# Mutating a minibinder against a glucoamylase CBM20 domain

The starting design is an 83-residue minibinder set against the CBM20 domain of glucoamylase ARB_02327-1 from Arthroderma benhamiae.

Target sequence: TALPTKNNVRFRLLATTQVGEDVFLVGSIPELGSWDVKKAVPLNADIYADNCHQWYVDIELPTAVAFEYKFIRKRGGEVVWEQDPNRKYTVPQTCGVSGAIKRDTWR

Starting binder: DSLYVRPASSGYRNSVRRQRVRLDKGVATFSLPTSDGPVRVKAKLTKKQAKKARKSKKFKIRLTVRYKLNGRWRRLVILVYKD

Here is the predicted structure of the unmutated complex.
């Protein structure tokens, strides 16, 4: 059986944010907007709590392709990027394994 | 006597005041602050939920709603309740 060419990835980010501020994921591959802020993937904050400032998004990505990404915060037209260096990830392409989670904390 | 909406999570709850809403054909509409400015969000209640909301003195439910940001759907869990 052929190995999967795509896999679902949950990106989980811990980040403290303010009202009206949103967090986005942007990266080197087209699925992450090819570094274009206008195409960045917004994260959900529906489980963001006082004791766990959690942001997340589930997105299906190609396996076995190394890519780089960063999180950005936006508020009132202002964009703040994570500091260098870019984060790196390759989505697992392992027989019998589905789904992946990438856990990050805003620096 | 009044029906209210607020985000369920503390990250929205502490900063987003509850909003008084009316049901229009089972739909409650509220405003959510976002990085692209305020957006109007609609929450559809089932027929049973809408009946209970009208008839019961006590009412509280959790709903998942969706809205667009950057051309993509994002989700939010809200509370719809009487106070």
């Amino acid at each position: 059986t052929a190995l999967p060419t795509k896999n679902n990835v949950r990106f989980r980010l811990l980040a403290t944010t303010q009202v009206g501020e949103d967090v986005f994921l942007v990266g080197s591959i087209p699925e992450l907007g090819s570094w274009d802020v206008k195409k960045a993937v917004p994260l959900n904050a529906d489980i963001y709590a006082d004791n766990c400032h959690q942001w997340y998004v589930d997105i299906e990505l190609p396996t076995a392709v190394a890519f780089e990404y960063k999180f950005i915060r936006k508020r009132g037209g202002e964009v703040v990027w994570e500091q260098d260096p870019n984060r790196k990830y390759t989505v697992p392409q392992t027989c019998g394994v589905s789904g992946a989670i990438k856990r990050d904390t805003w620096r | 006597d009044s029906l209210y909406v607020r985000p369920a999570s503390s990250g929205y709850r502490n900063s987003v005041r509850r909003q008084r809403v009316r049901l229009d054909k089972g739909v409650a509409t509220f405003s959510l602050p976002t990085s692209d400015g305020p957006v109007r969000v609609k929450a559809k209640l089932t027929k049973k939920q809408a009946k209970k909301a009208r008839k019961s003195k006590k009412f509280k439910i959790r709903l998942t709603v969706r809205y667009k940001l950057n051309g993509r759907w994002r989700r939010l869990v809200i509370l719809v309740y009487k106070d």

All structures and outcomes here are computed by a structure prediction model, so real binding may differ.

The binder rests mostly on target loops. Its loop residue S35 hydrogen-bonds to target G20 and D22, while L69, on strand 4, lies against target D22, F24 and P42. Next door, N70 hydrogen-bonds to the backbone of target V37, K38 and A40. On strand 5, R74 and R75 form salt bridges with target D22 and D46, respectively.

Each mutant is built from, and compared with, the best design so far, called the incumbent. Residues are the binder's unless marked as the target's.

## D36->E

The loop mutation D36->E leaves predicted binding about the same. The longer glutamate turns a marginal contact with target K74 into a salt bridge, but other contacts shift, and N70 loses its hydrogen bond to target V37. An added salt bridge need not mean a net gain, and the starting design stays.

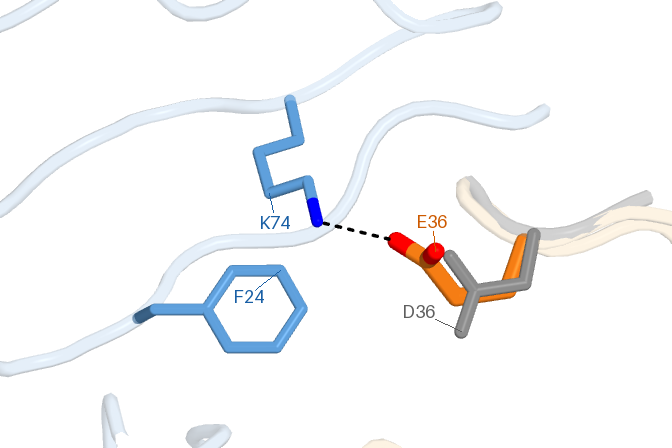
D36->E beside target F24 and K74, with the old side chain gray, the new one orange and target residues blue. In every panel, a dashed line is a polar contact in that particular model; the text follows the consensus of the predictions, so the two can differ.

## R13->L and D24->K

Together, R13->L and D24->K match the incumbent in silico and are not kept. Neither loop position has a steady target contact beforehand. Afterward, L13 only grazes target V19 and A45, and K24 remains uninvolved.

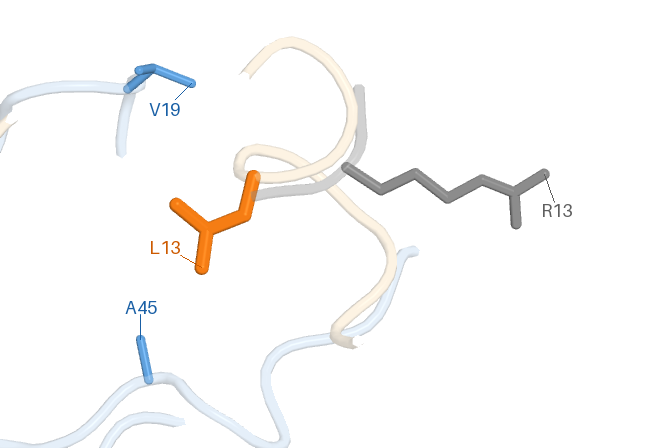
R13->L with target V19 and A45.

## S9->T

S9->T underperforms in silico and is dropped. This loop serine hydrogen-bonds to the backbone of target Y48, whereas threonine rests against target D46, I47 and Y48. Meanwhile, R75 loses its salt bridge with target D46 and its hydrogen bond to target Y56. The extra methyl group may disturb these neighboring polar contacts.

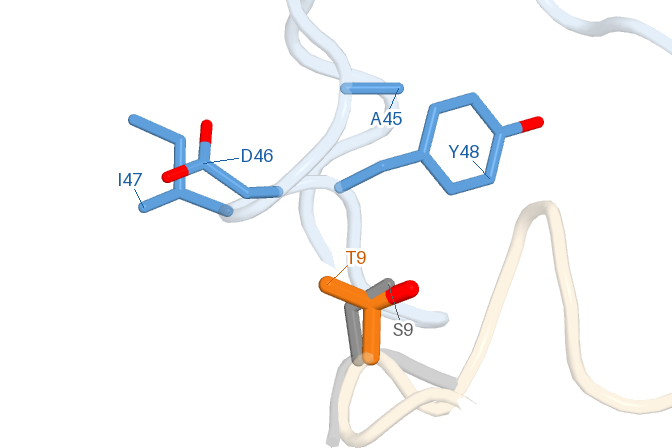
S9->T among target A45, D46, I47 and Y48.

## R13->L and T64->K

Pairing R13->L with T64->K brings no appreciable predicted change, so the incumbent stands. L13 brushes target V19, and position 64, on strand 4, has no steady target contact as either residue.

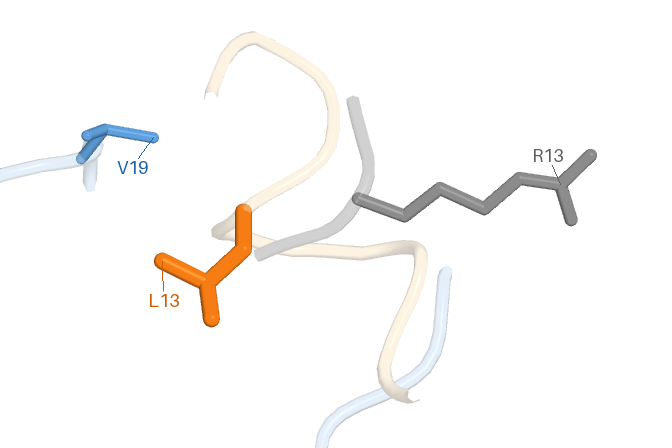
R13->L next to target V19.

## Y12->M, P33->H and S35->Q

The mutant carrying Y12->M, P33->H and S35->Q is expected to be a far weaker binder and is discarded. In the incumbent, loop residue Y12 meets target A45, and P33, on strand 2, meets target V19. The mutant cannot be placed reliably, so its contacts are unknown. Glutamine may be too long to reproduce serine's hydrogen bonds to target G20 and D22, but any of the mutations could contribute.

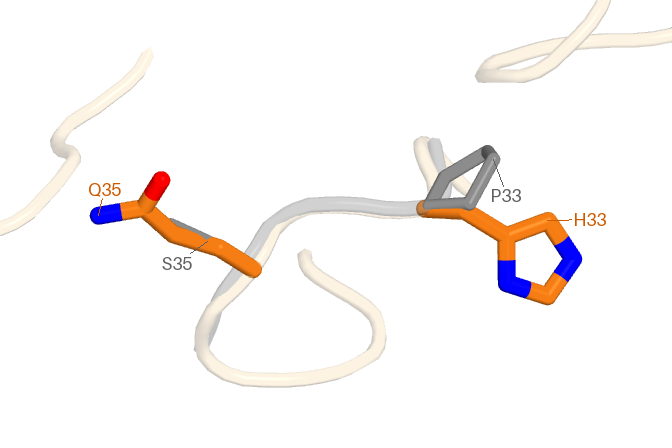
S35->Q and P33->H, with the old binder overlaid on the new pose and no target residue near enough to draw.

## N70->W

N70->W underperforms heavily in silico and is rejected. Asparagine's small amide hydrogen-bonds to the target backbone in and beside a short helix. Tryptophan is much bulkier and lacks that amide, which probably explains the loss, although the mutant has no trustworthy pose to confirm it.

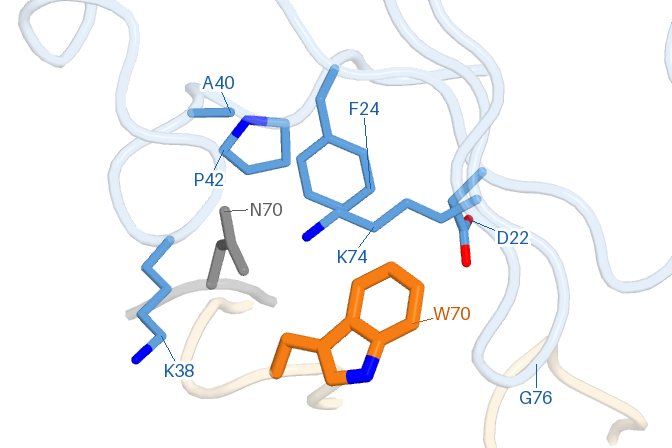
N70->W with target D22, F24, K38, A40, P42, K74 and G76.

## S9->W, L69->Y and R72->L

Combining S9->W, L69->Y and R72->L gives a much weaker predicted binder, leaving the incumbent in place. Large rings replace the serine at target Y48 and the leucine at target D22, F24 and P42. On strand 5, leucine cannot supply R72's hydrogen bond to the backbone of target E31. Crowding and lost hydrogen bonds are both plausible, but the new pose is too uncertain to tell.

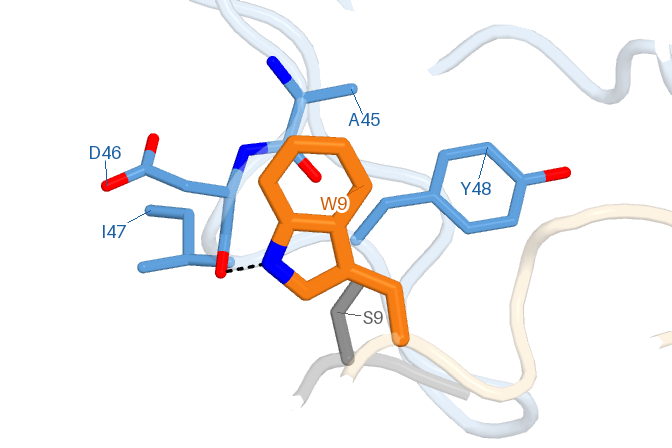
S9->W near target A45, D46, I47 and Y48.

## P33->L and T64->K

With P33->L and T64->K, the mutant slightly outperforms the incumbent in silico and replaces it. Position 33 trades proline's contact with target V19 for leucine's with target G20, where the absence of a side chain may leave room for it. K64 still has no steady partner. This points toward L33, though that mutation is never tested alone.

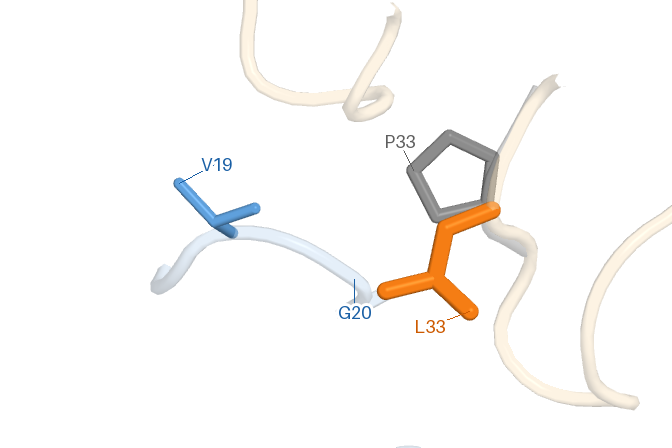
P33->L beside target V19 and G20.

## G11->N

G11->N comes out about level in silico and is not carried forward. The loop glycine only skims target Y48 and D50, while asparagine hydrogen-bonds to target T17 and nestles against target A45, Y48 and W55. Losses elsewhere may cancel this: S35 gives up its backbone hydrogen bond with target G20, and R74 its contact with target P42.

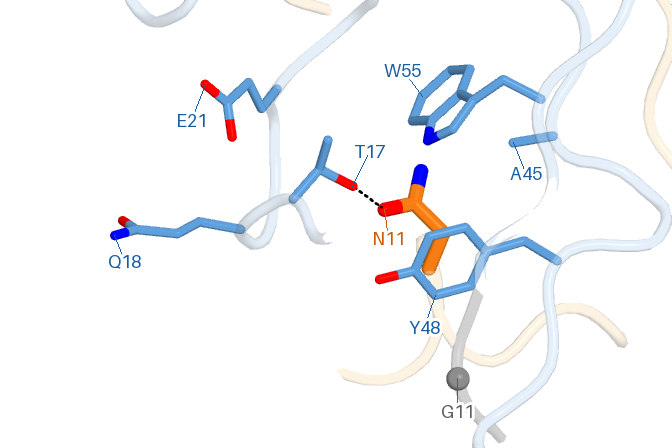
G11->N with target T17, Q18, E21, A45, Y48 and W55, the old binder overlaid on the new pose.

## V77->A

The V77->A mutant is expected to be a stronger binder and becomes the incumbent. On strand 5, valine hardly reaches target D46, yet the smaller alanine sits against it. R62 gains a hydrogen bond to that aspartate's backbone, K64 gains a salt bridge with it, and Y67 now hydrogen-bonds to target D22. Trimming the side chain seems to let strands 4 and 5 settle closer.

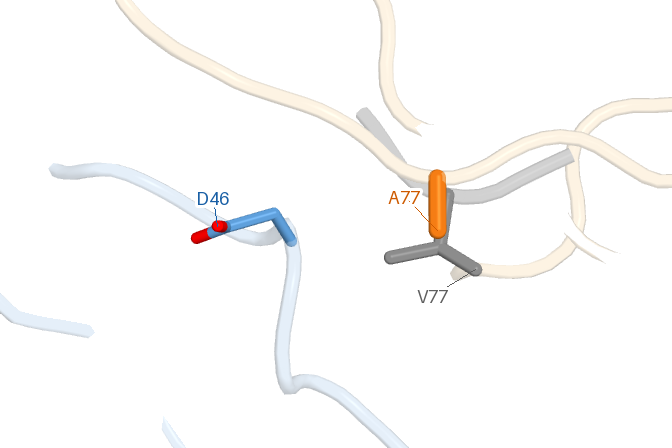
V77->A at target D46, with the old binder superposed on the new pose.

## R13->L, V16->D and L79->Q

R13->L, V16->D and L79->Q jointly outperform the incumbent in silico, and all are kept. L13 lightly touches target V19, loop position 16 loses its contact with that valine, and position 79, on strand 5, has no steady target contact before or after. These contacts do not explain the gain.

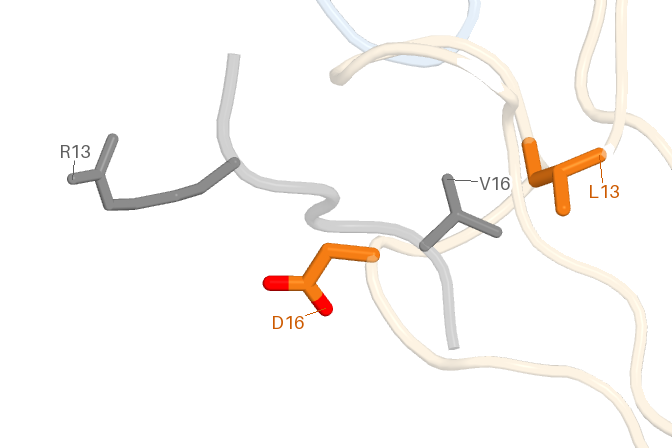
R13->L and V16->D, with the old binder overlaid on the new pose and no target residue within drawing range.

## S10->N and A77->L

Adding S10->N and A77->L weakens predicted binding, so neither stays. Loop position 10 keeps its hydrogen bond to target D50, which runs through the binder's backbone. L77 still meets target D46, but R62 loses its hydrogen bond there. This fits a preference for a small residue at 77, though N10 may share responsibility.

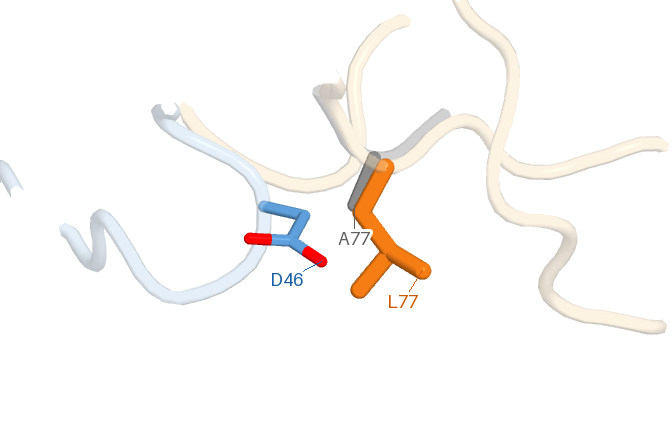
A77->L beside target D46.

## S9->R, R62->H and N70->W

The combination of S9->R, R62->H and N70->W underperforms by a wide margin in silico and is set aside. It alters residues that contact target Y48 and A49, the target D46 backbone, and the target's short helix, respectively. No dependable pose emerges. Given its effect alone, N70->W may be enough to account for this.

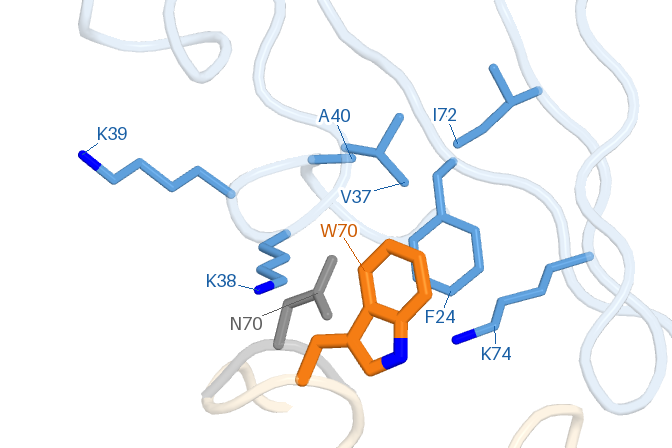
N70->W with target F24, V37, K38, K39, A40, I72 and K74.

## S9->A, L13->S and R62->H

A mutant with S9->A, L13->S and R62->H is expected to be a weaker binder and is not adopted. A9 preserves contact with target Y48 and A49, and S13 still grazes target V19. Histidine, however, loses arginine's hydrogen bond to the backbone of target D46. Its shorter reach is the likeliest cause, though not an isolated one.

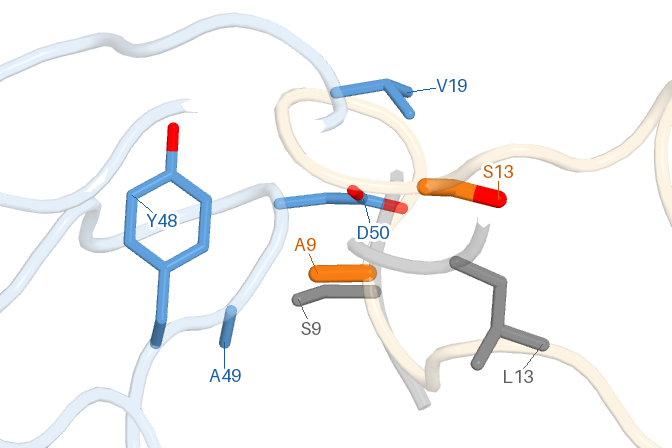
S9->A and L13->S with target V19, Y48, A49 and D50.

## L76->H

L76->H, on strand 5, underperforms in silico, so leucine remains. Both side chains make only glancing contact with target A45 and D46. Elsewhere, N70 stops leaning on target K38 while other contacts appear, leaving no clear explanation.

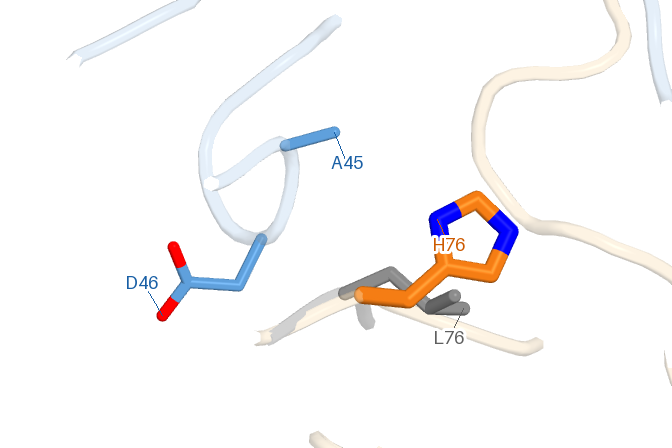
L76->H near target A45 and D46.

## S9->E and L69->R

With S9->E and L69->R, the design is expected to bind far more weakly, and both mutations are dropped. Charges replace the serine beside target Y48 and A49 and the leucine against target D22, F24 and P42. Glutamate might be repelled by target D50, and arginine may suit the partly nonpolar patch poorly. Without a reliable pose, both ideas are conjecture.

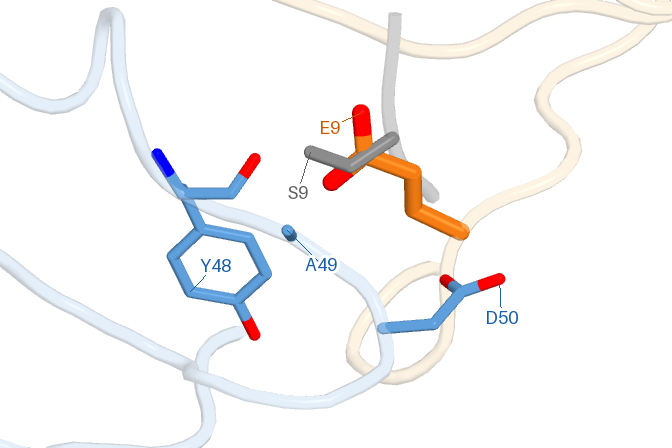
S9->E alongside target Y48, A49 and D50.

## S35->K and L76->M

S35->K plus L76->M greatly underperforms in silico, and the incumbent holds. L76 is peripheral, whereas S35 fits closely against target G20, D22 and K74. A long, positive lysine could disrupt the hydrogen bonds and repel target K74. The mutant's placement is unresolved, however, and M76 may also matter.

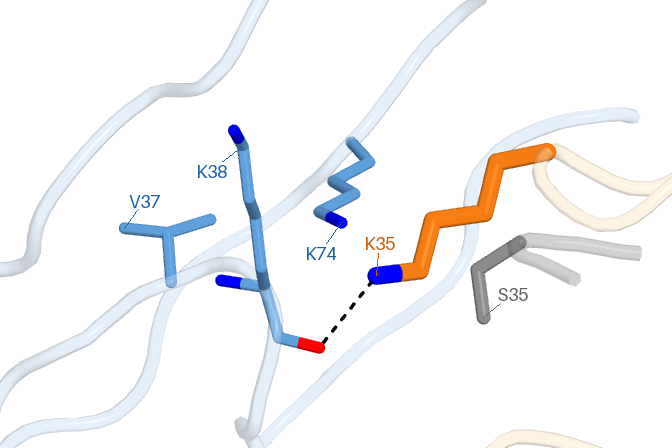
S35->K with target V37, K38 and K74, the old binder overlaid on the new pose.

## The resulting design

The best design overall carries R13->L, V16->D, P33->L, T64->K, V77->A and L79->Q. It far outperforms the start in silico, with moderate confidence in its predicted interface.

Final binder: DSLYVRPASSGYLNSDRRQRVRLDKGVATFSLLTSDGPVRVKAKLTKKQAKKARKSKKFKIRLKVRYKLNGRWRRLAIQVYKD

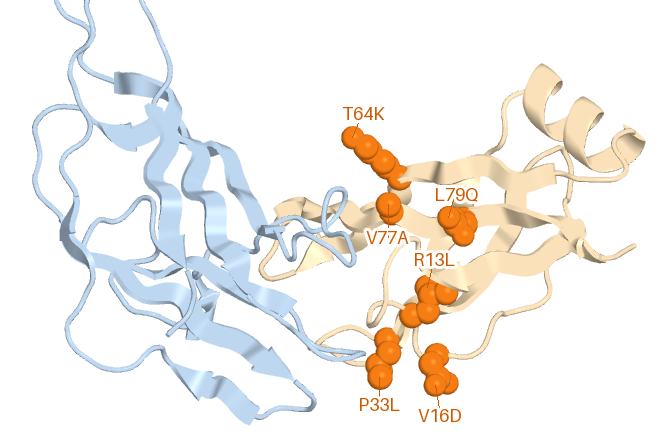
The whole final complex, with the target pale blue, the binder pale orange and side chains that differ from the start as orange spheres.

## What this target wants

The predictions favor positive charges and hydrogen-bond donors around target D22 and D46. S35, Y67 and R74 engage the former, and R62, K64 and R75 the latter, with R75 also bonding backbone to backbone with target A45 and D46. Small alanine at 77 appears to make room for this network.

Around that core, the predictions favor leucine at 69 against target F24 and P42, asparagine at 70 for the backbone of the target's short helix, and a small residue such as serine at 9. Leucine at 33 may help slightly.

They disfavor tryptophan at 70, threonine at 9 and histidine at 76. Combined mutants also suggest avoiding bulky or charged replacements at 9, 35 and 69, histidine at 62, and a larger residue at 77. New contacts, as at 11 and 36, bring little predicted benefit when existing ones are lost along the way.